An exposed phenylalanine sits on a helix of the target, an SCP2 domain-containing protein from Bacillales. Two methionines lie close by, along with a strand bearing an arginine and a lysine. The binder facing this patch is a 126-residue nanobody. Every structure and change in binding described here is predicted, not measured.

Target sequence: MEEIKKLFTEIDGALKDNPEQVKGVQAVYQFNFHEDESTVFQLVLNGENSYTTEGKKESPDCTLTMLKEDFLAMAKGELNGTRAFMSGRLRIKGNMGLALKLQSILATYNQTKNL

Starting nanobody: QVQLVESGGGLVQPGGSLRLSCVASGFTYSPNDLYTSGWFRQAPGKEREGLSRIYGFVGAPTSYSDSVKGRFTISRDNAKNTVYLQMNSLKPEDTAVYYCARSEFNAYSEREFEYWGQGTQVTVSS

Predicted structure:
Amino acid sequence: MEEIKKLFTEIDGALKDNPEQVKGVQAVYQFNFHEDESTVFQLVLNGENSYTTEGKKESPDCTLTMLKEDFLAMAKGELNGTRAFMSGRLRIKGNMGLALKLQSILATYNQTKNL
Amino acid sequence: QVQLVESGGGLVQPGGSLRLSCVASGFTYSPNDLYTSGWFRQAPGKEREGLSRIYGFVGAPTSYSDSVKGRFTISRDNAKNTVYLQMNSLKPEDTAVYYCARSEFNAYSEREFEYWGQGTQVTVSS
């Protein structure tokens, strides 16, 4: 849990430091974890006003559900997101186009942040 | 709420063909919305088996069980909120009640499908 909180804090900082990657993007992403249905995180993309938060603050456009260890492995580049989706390790509900856009955005931030 | 209705079942001779339809009602999806549709069947005295699966977005892969691969084809028409199962080269062992099922996410196992139709009978007999 602490590692996941740290990761979302780092993503929040990246959004504030480099808002150009999300300019003109408006979407609410929710992250659920199979091990703990009560704990959720959201990534709220609204251009320069983008942020992450713990808890459900907005109605999500795209909800991603996976094991905590799989989420951390994906953040480290050890688990491919497309392959995880195809195998069912990454469950997606809602707008698939926004899910694909998120993958692209996070990949760009990973390259700049050396995550 | 999503409601699924199957049609197109009936009696056919071995080697024949049938096309099943599954109409979803209750709301309309855009081409970018993710959903999973699948076809299942249950023969008398047997467990229900998964036959084929398709996702609701463009370019998504399809899958088939070994028992029907090469003979059955799943397809979709989002404008009609309909999923089809084209069944060719039918055999007596294909006799079963055929069900369509749907989930609002990328579903793989039977238990992950949230909505089920009432079923349509397919009988393959000389």

Numbering runs sequentially along each chain, without an antibody scheme. In the starting model, binder Asn32 and Leu34 (CDR1) hydrogen-bond to the target backbone, while Phe57 and Pro61 (CDR2) cover target Phe85, Met86 and Met96. CDR3 lies along the target from Phe85 to Lys93. All mutations are in the binder, and each mutant is built on the current lead, initially the starting nanobody.

## Mutant 1: Arg111Glu

Applied to the current lead, Arg111Glu is predicted to be binding-neutral. Neither side chain keeps a contact with the target from this CDR3 position, which probably explains why reversing the charge matters so little. Arg111 stays.

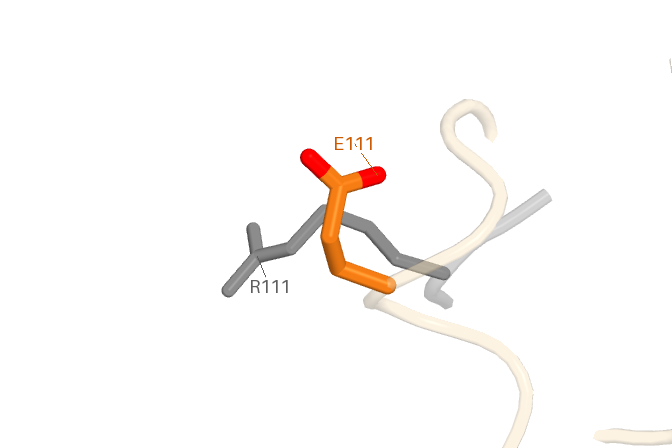
Arg111Glu, with the old side chain gray and the new one orange; target residues, blue in close-ups, are too distant to appear here. The close-ups each come from a single predicted structure, whose polar contacts are dashed; only those that persist from model to model count as bonds in the text.

## Mutant 2: Asn106Phe

Relative to the current lead, Asn106Phe is expected to bind far worse. In CDR3, Asn106 rests against target Phe85 and hydrogen-bonds to the backbone of target Phe85, Leu90 and Ile92. The mutant has no reliable bound pose. A phenyl ring cannot replace the amide's hydrogen bonds and is probably too large for the space.

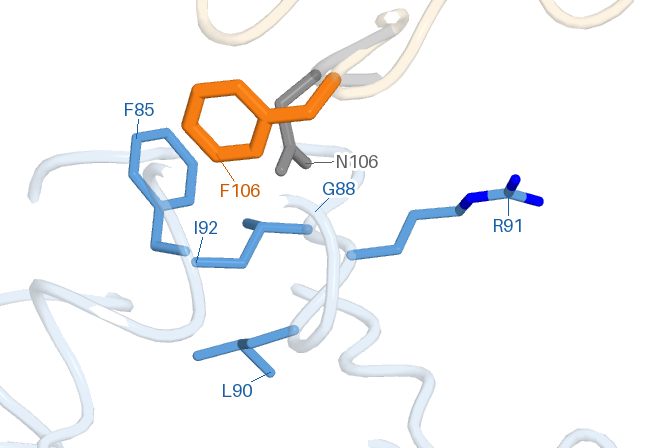
Asn106Phe laid onto the lead's pose, with target Phe85, Gly88, Leu90, Arg91 and Ile92.

## Mutant 3: Glu104Ile

The takeaway for Glu104Ile is that predicted binding deteriorates sharply. Glu104 in CDR3 lies against target Lys93, placing an acid beside a positive charge. With isoleucine, the complex cannot be modelled with confidence. Losing that charge match is a plausible cause, as is the effect of a branched side chain on the loop's shape.

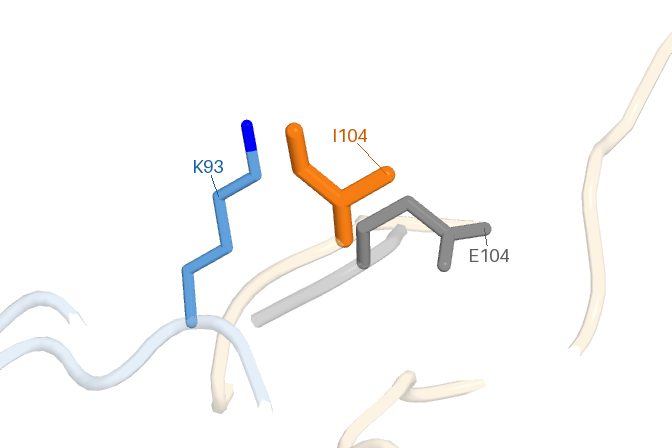
Glu104Ile beside target Lys93.

## Mutant 4: Leu34Met + Asn106Met

Computed affinity after Leu34Met + Asn106Met stands far below that of the current lead. Leu34 nestles against target Phe85 and Ile92 and shares a backbone hydrogen bond with target Gly94. Methionine keeps position 34 hydrophobic but cannot reproduce the hydrogen bonds of Asn106. No dependable pose emerges, and the loss cannot be apportioned between the two mutations.

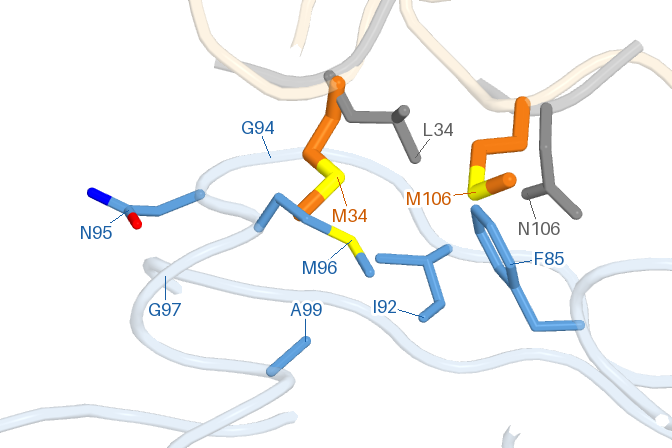
Leu34Met + Asn106Met overlaid on the lead's pose, with target residues including Phe85, Ile92, Gly94 and Met96.

## Mutant 5: Asn32Met

The Asn32Met mutant looks like a large step backward in the prediction. Asn32 makes a backbone-to-backbone hydrogen bond with target Met96, and the mutant's placement is uncertain. Methionine has the same backbone atoms, so that contact alone does not explain the result. Asparagine may support the CDR1 conformation that presents the bond.

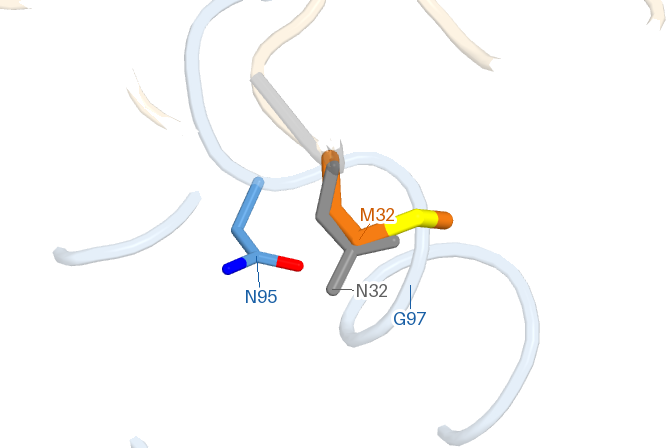
Asn32Met near target Asn95 and Gly97.

## Mutant 6: Asn32Ile

Grafting Asn32Ile onto the current lead greatly loosens its modelled grip on the target. Again there is no trustworthy pose in which to look for the bond to target Met96. With both a flexible and a branched hydrophobic residue faring badly, this position seems to depend on asparagine's polarity or backbone preferences. Asn32 stays.

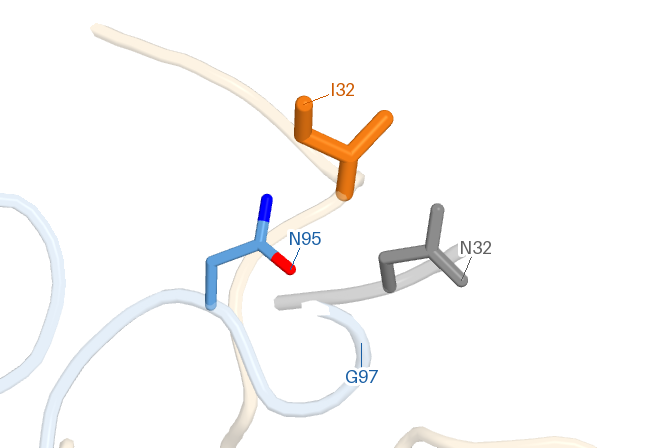
Asn32Ile placed on the lead's pose, near target Asn95 and Gly97.

## Mutant 7: Tyr108Thr

Applied to the current lead, Tyr108Thr favors binding in the model. Tyr108 in CDR3 lies across target Met86, Ser87 and Gly88 and hydrogen-bonds to the backbone of target Phe85 and Met86. Threonine loses those bonds and only grazes the same surface, so the contacts do not account for the gain. This mutant becomes the current lead.

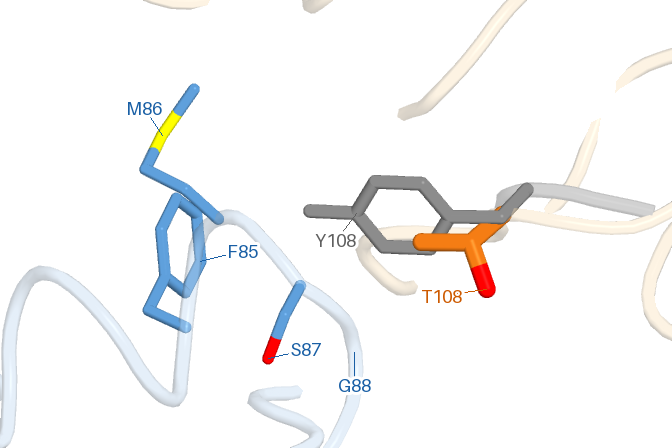
Tyr108Thr with target Phe85, Met86, Ser87 and Gly88.

## Mutant 8: Asp33Thr

Relative to the current lead, Asp33Thr is predicted to bind better. Asp33 in CDR1 brushes target Gly94 and Asn95, and threonine brushes only Gly94. Elsewhere, binder Glu104 regains the contact with target Lys93 that it has in the starting model. Removing a charge between two backbone-bonding residues may help CDR1 settle, making the benefit indirect. Thr33 is carried forward.

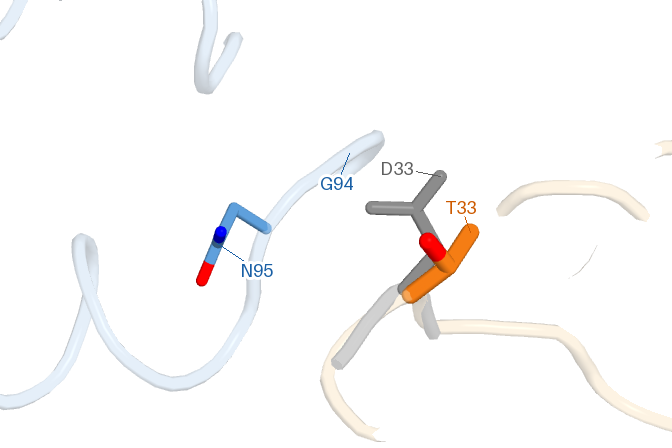
Asp33Thr beside target Gly94 and Asn95.

## Mutant 9: Thr33Arg + Phe57Tyr

For Thr33Arg + Phe57Tyr, the takeaway is that computed binding holds steady. Arginine, like threonine, only skims target Gly94. Phe57 contacts target Phe85 and Met96, whereas tyrosine keeps just Met96. Both mutations may be tolerated, or their effects may cancel. Neither is kept.

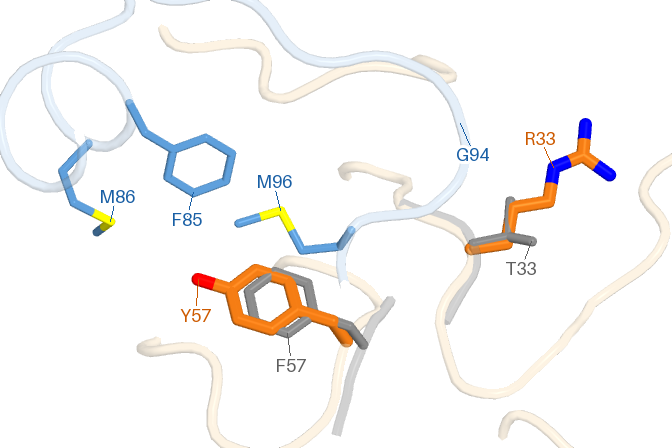
Thr33Arg + Phe57Tyr with target Phe85, Met86, Gly94 and Met96.

## Mutant 10: Thr108Tyr

Predicted affinity after Thr108Tyr stands below that of the current lead. Threonine's light touch on target Met86, Ser87 and Gly88 gives way to a tyrosine with no lasting contact. The ring does not recover its original hydrogen bonds in this Thr33 background, so it may add bulk with no return. The lead keeps Thr108.

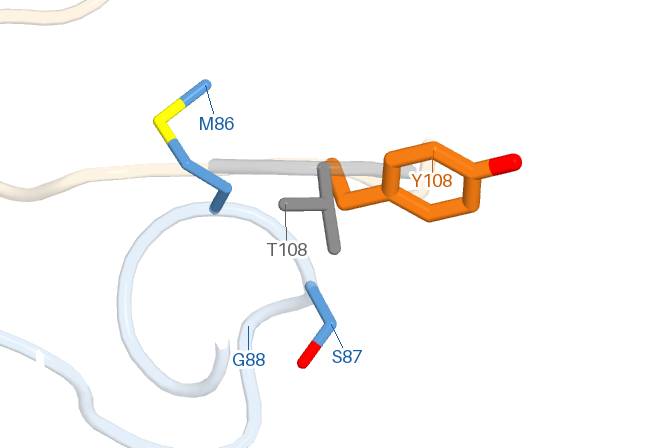
Thr108Tyr near target Met86, Ser87 and Gly88.

## Mutant 11: Leu34Phe + Phe105Gln

Honestly, the modelled Leu34Phe + Phe105Gln mutant looks like a major setback. In the lead, Leu34 fits against target Phe85 and Ile92, and Phe105 in CDR3 lies on target Arg91 and Lys93, whose long cationic side chains suit an aromatic face. The mutant yields no convincing pose. Extra bulk at 34, loss of the ring at 105, or both could be responsible.

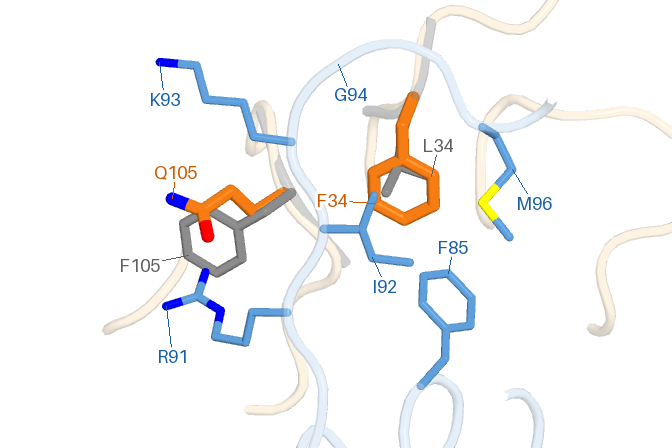
Leu34Phe + Phe105Gln with target Phe85, Arg91, Ile92, Lys93, Gly94 and Met96.

## Mutant 12: Tyr55Phe + Thr108Tyr

Grafting Tyr55Phe + Thr108Tyr onto the current lead improves its predicted grip. Tyr55 in CDR2 has no stable target contact, while phenylalanine just reaches target Met86. Where Thr108 only grazes the surface, Tyr108 now presses on target Met86 and Gly88 and hydrogen-bonds to the backbone of target Phe85.

Thr108Tyr alone is unfavorable on the same lead, so Tyr55Phe makes the difference, at least alongside Tyr108. Dropping a hydroxyl near the hydrophobic methionine may let both rings sit better. Both mutations are carried forward.

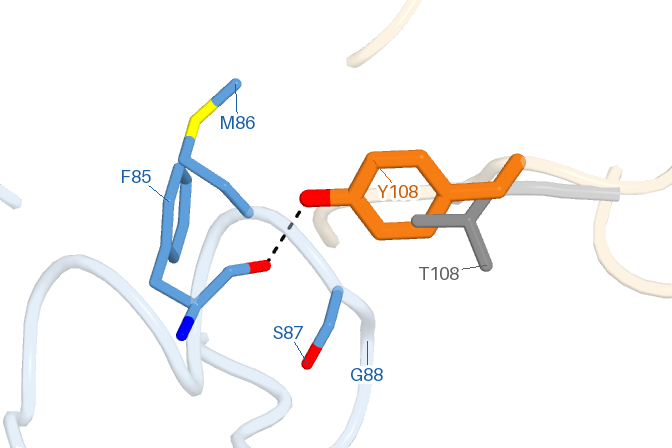
The Thr108Tyr mutation of this pair, with target Phe85, Met86, Ser87 and Gly88.

## Mutant 13: Val58Glu

Applied to the current lead, Val58Glu is computed to be binding-neutral. Although it neighbors binder Phe57 in CDR2, position 58 makes no persistent target contact with either side chain. The added charge probably stays in solvent. Val58 is retained.

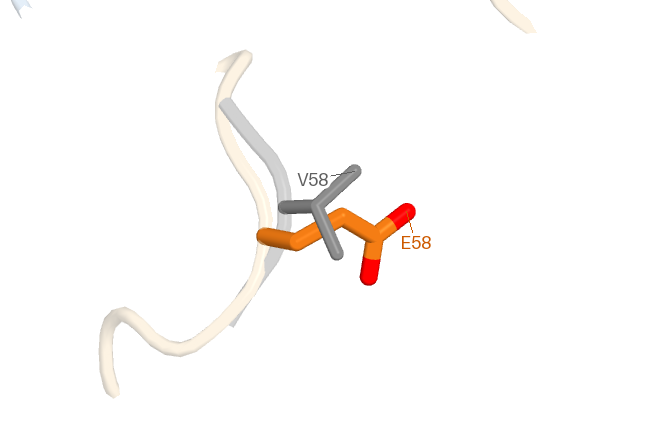
Val58Glu, with no target residue near enough to draw.

## Mutant 14: Asn106Asp

Relative to the current lead, Asn106Asp is expected to bind far worse. Aspartate nearly matches asparagine in shape, yet no reliable pose results. It lacks the amide NH2 that can donate hydrogen bonds, and it would put a negative charge by the backbone carbonyls of target Phe85, Leu90 and Ile92. Matching the size is apparently not enough here.

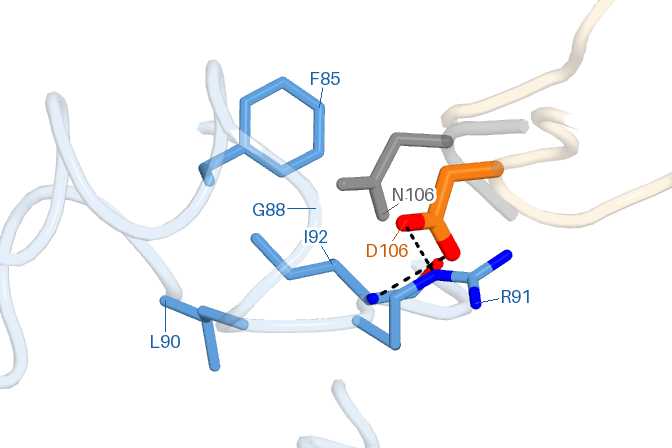
Asn106Asp among target Phe85, Gly88, Leu90, Arg91 and Ile92.

## Mutant 15: Leu34Phe

The takeaway for Leu34Phe is a steep fall in predicted binding. The backbone bond to target Gly94 and the contact with target Phe85 survive, but the side chain trades target Ile92 for Met96. The ring probably cannot fit where leucine meets the strand. This mutation could suffice to explain mutant 11, which leaves the effect of Phe105Gln unknown.

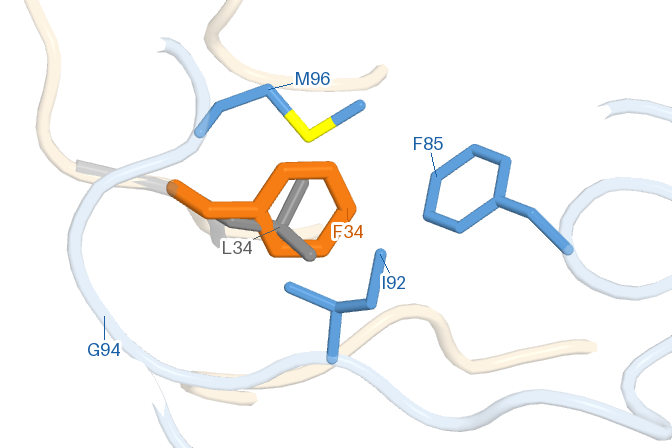
Leu34Phe with target Phe85, Ile92, Gly94 and Met96.

## Mutant 16: Asn106Arg

Modelled affinity after Asn106Arg stands far below that of the current lead. The bonds to target Phe85, Leu90 and Ile92 give way to an uncertain pose. Arginine can donate hydrogen bonds, but it is long and charged. Together with the other substitutions here, this suggests a need for a short, neutral donor. Asn106 stays.

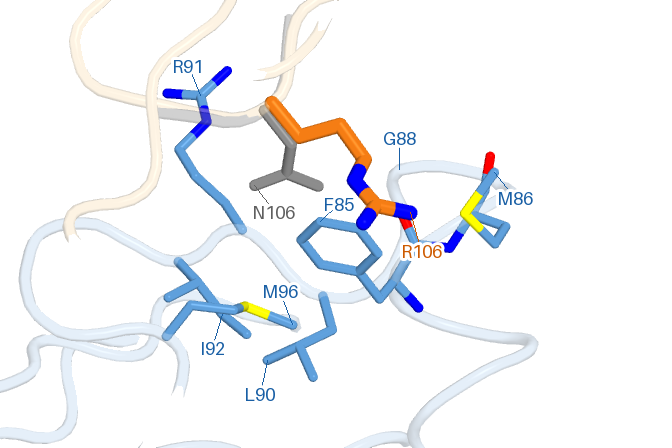
Asn106Arg set onto the lead's pose, with target residues including Phe85, Leu90, Arg91 and Ile92.

## Mutant 17: Tyr108Phe

The Tyr108Phe mutant looks like a wash in the prediction. The hydrogen bond to the backbone of target Phe85 goes with the hydroxyl, but the ring stays on target Met86 and Gly88 and adds Ser87. Binder Phe55 also settles more fully against target Met86. The extra packing may offset the lost bond, or the bond may be worth little. Tyr108 is retained.

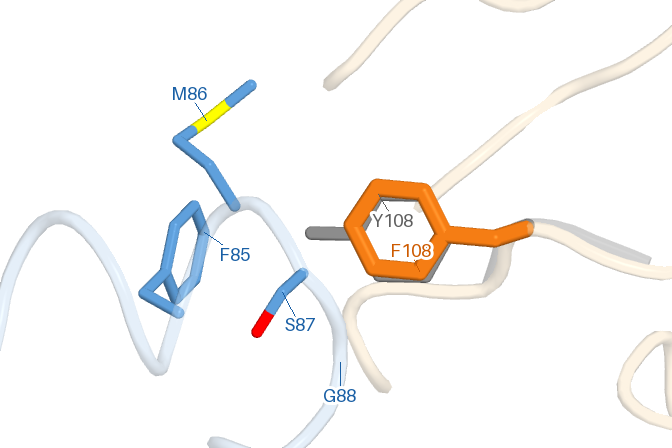
Tyr108Phe with target Phe85, Met86, Ser87 and Gly88.

## Mutant 18: Arg111Glu

Grafting Arg111Glu onto the current lead leaves its computed grip unchanged. As in the starting background, neither arginine nor glutamate holds a target contact, so the intervening mutations do not appear to draw this position into the interface. Arg111 stays.

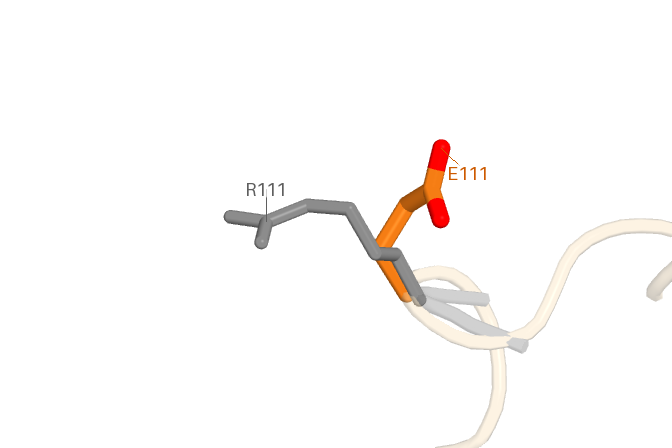
Arg111Glu, with no target residue within drawing distance.

## The overall lead

The best design is mutant 12, which has a confidently modelled interface and is predicted to bind far better than the start. Because position 108 returns to tyrosine, its net mutations are Asp33Thr + Tyr55Phe.

Final nanobody: QVQLVESGGGLVQPGGSLRLSCVASGFTYSPNTLYTSGWFRQAPGKEREGLSRIFGFVGAPTSYSDSVKGRFTISRDNAKNTVYLQMNSLKPEDTAVYYCARSEFNAYSEREFEYWGQGTQVTVSS

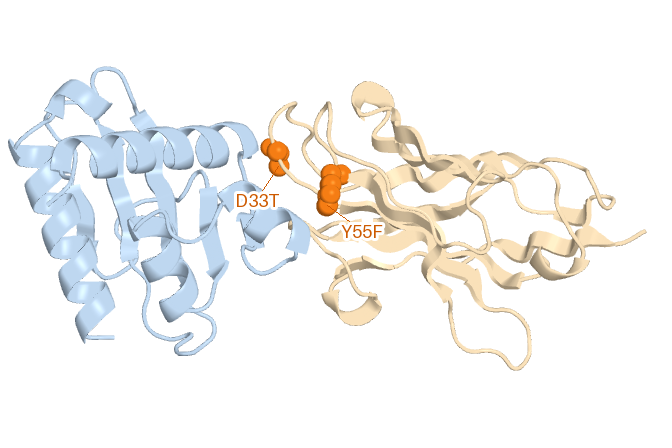
The whole final complex, with the target pale blue, the binder pale orange and the side chains from Asp33Thr + Tyr55Phe as orange spheres.

## What this target wants

The predictions favor a binder that surrounds target Phe85 and hydrogen-bonds to the nearby backbone. That calls for a small neutral amide at binder position 106, a leucine at 34 that reaches target Ile92, and an asparagine at 32 pairing with the backbone of target Met96. Binder Phe57 and Pro61 add hydrophobic cover, though neither is tested alone.

Along the target's basic strand, the models favor acids and an aromatic ring. Binder Glu104 forms a salt bridge with target Lys93, binder Glu112 forms one with target Arg91, and binder Phe105 lies across both basic side chains. Of these three, only Glu104 is probed by a single mutation.

At the rim, the predictions prefer threonine to aspartate at 33, and phenylalanine at 55 paired with either tyrosine or phenylalanine at 108. With Tyr55, threonine does better than tyrosine at 108, so these positions are best judged together. Glutamate at 58 or 111 makes little difference. The changes to avoid, by these predictions, are bulk or charge at 106, phenylalanine at 34, and hydrophobic replacements at 32 or 104.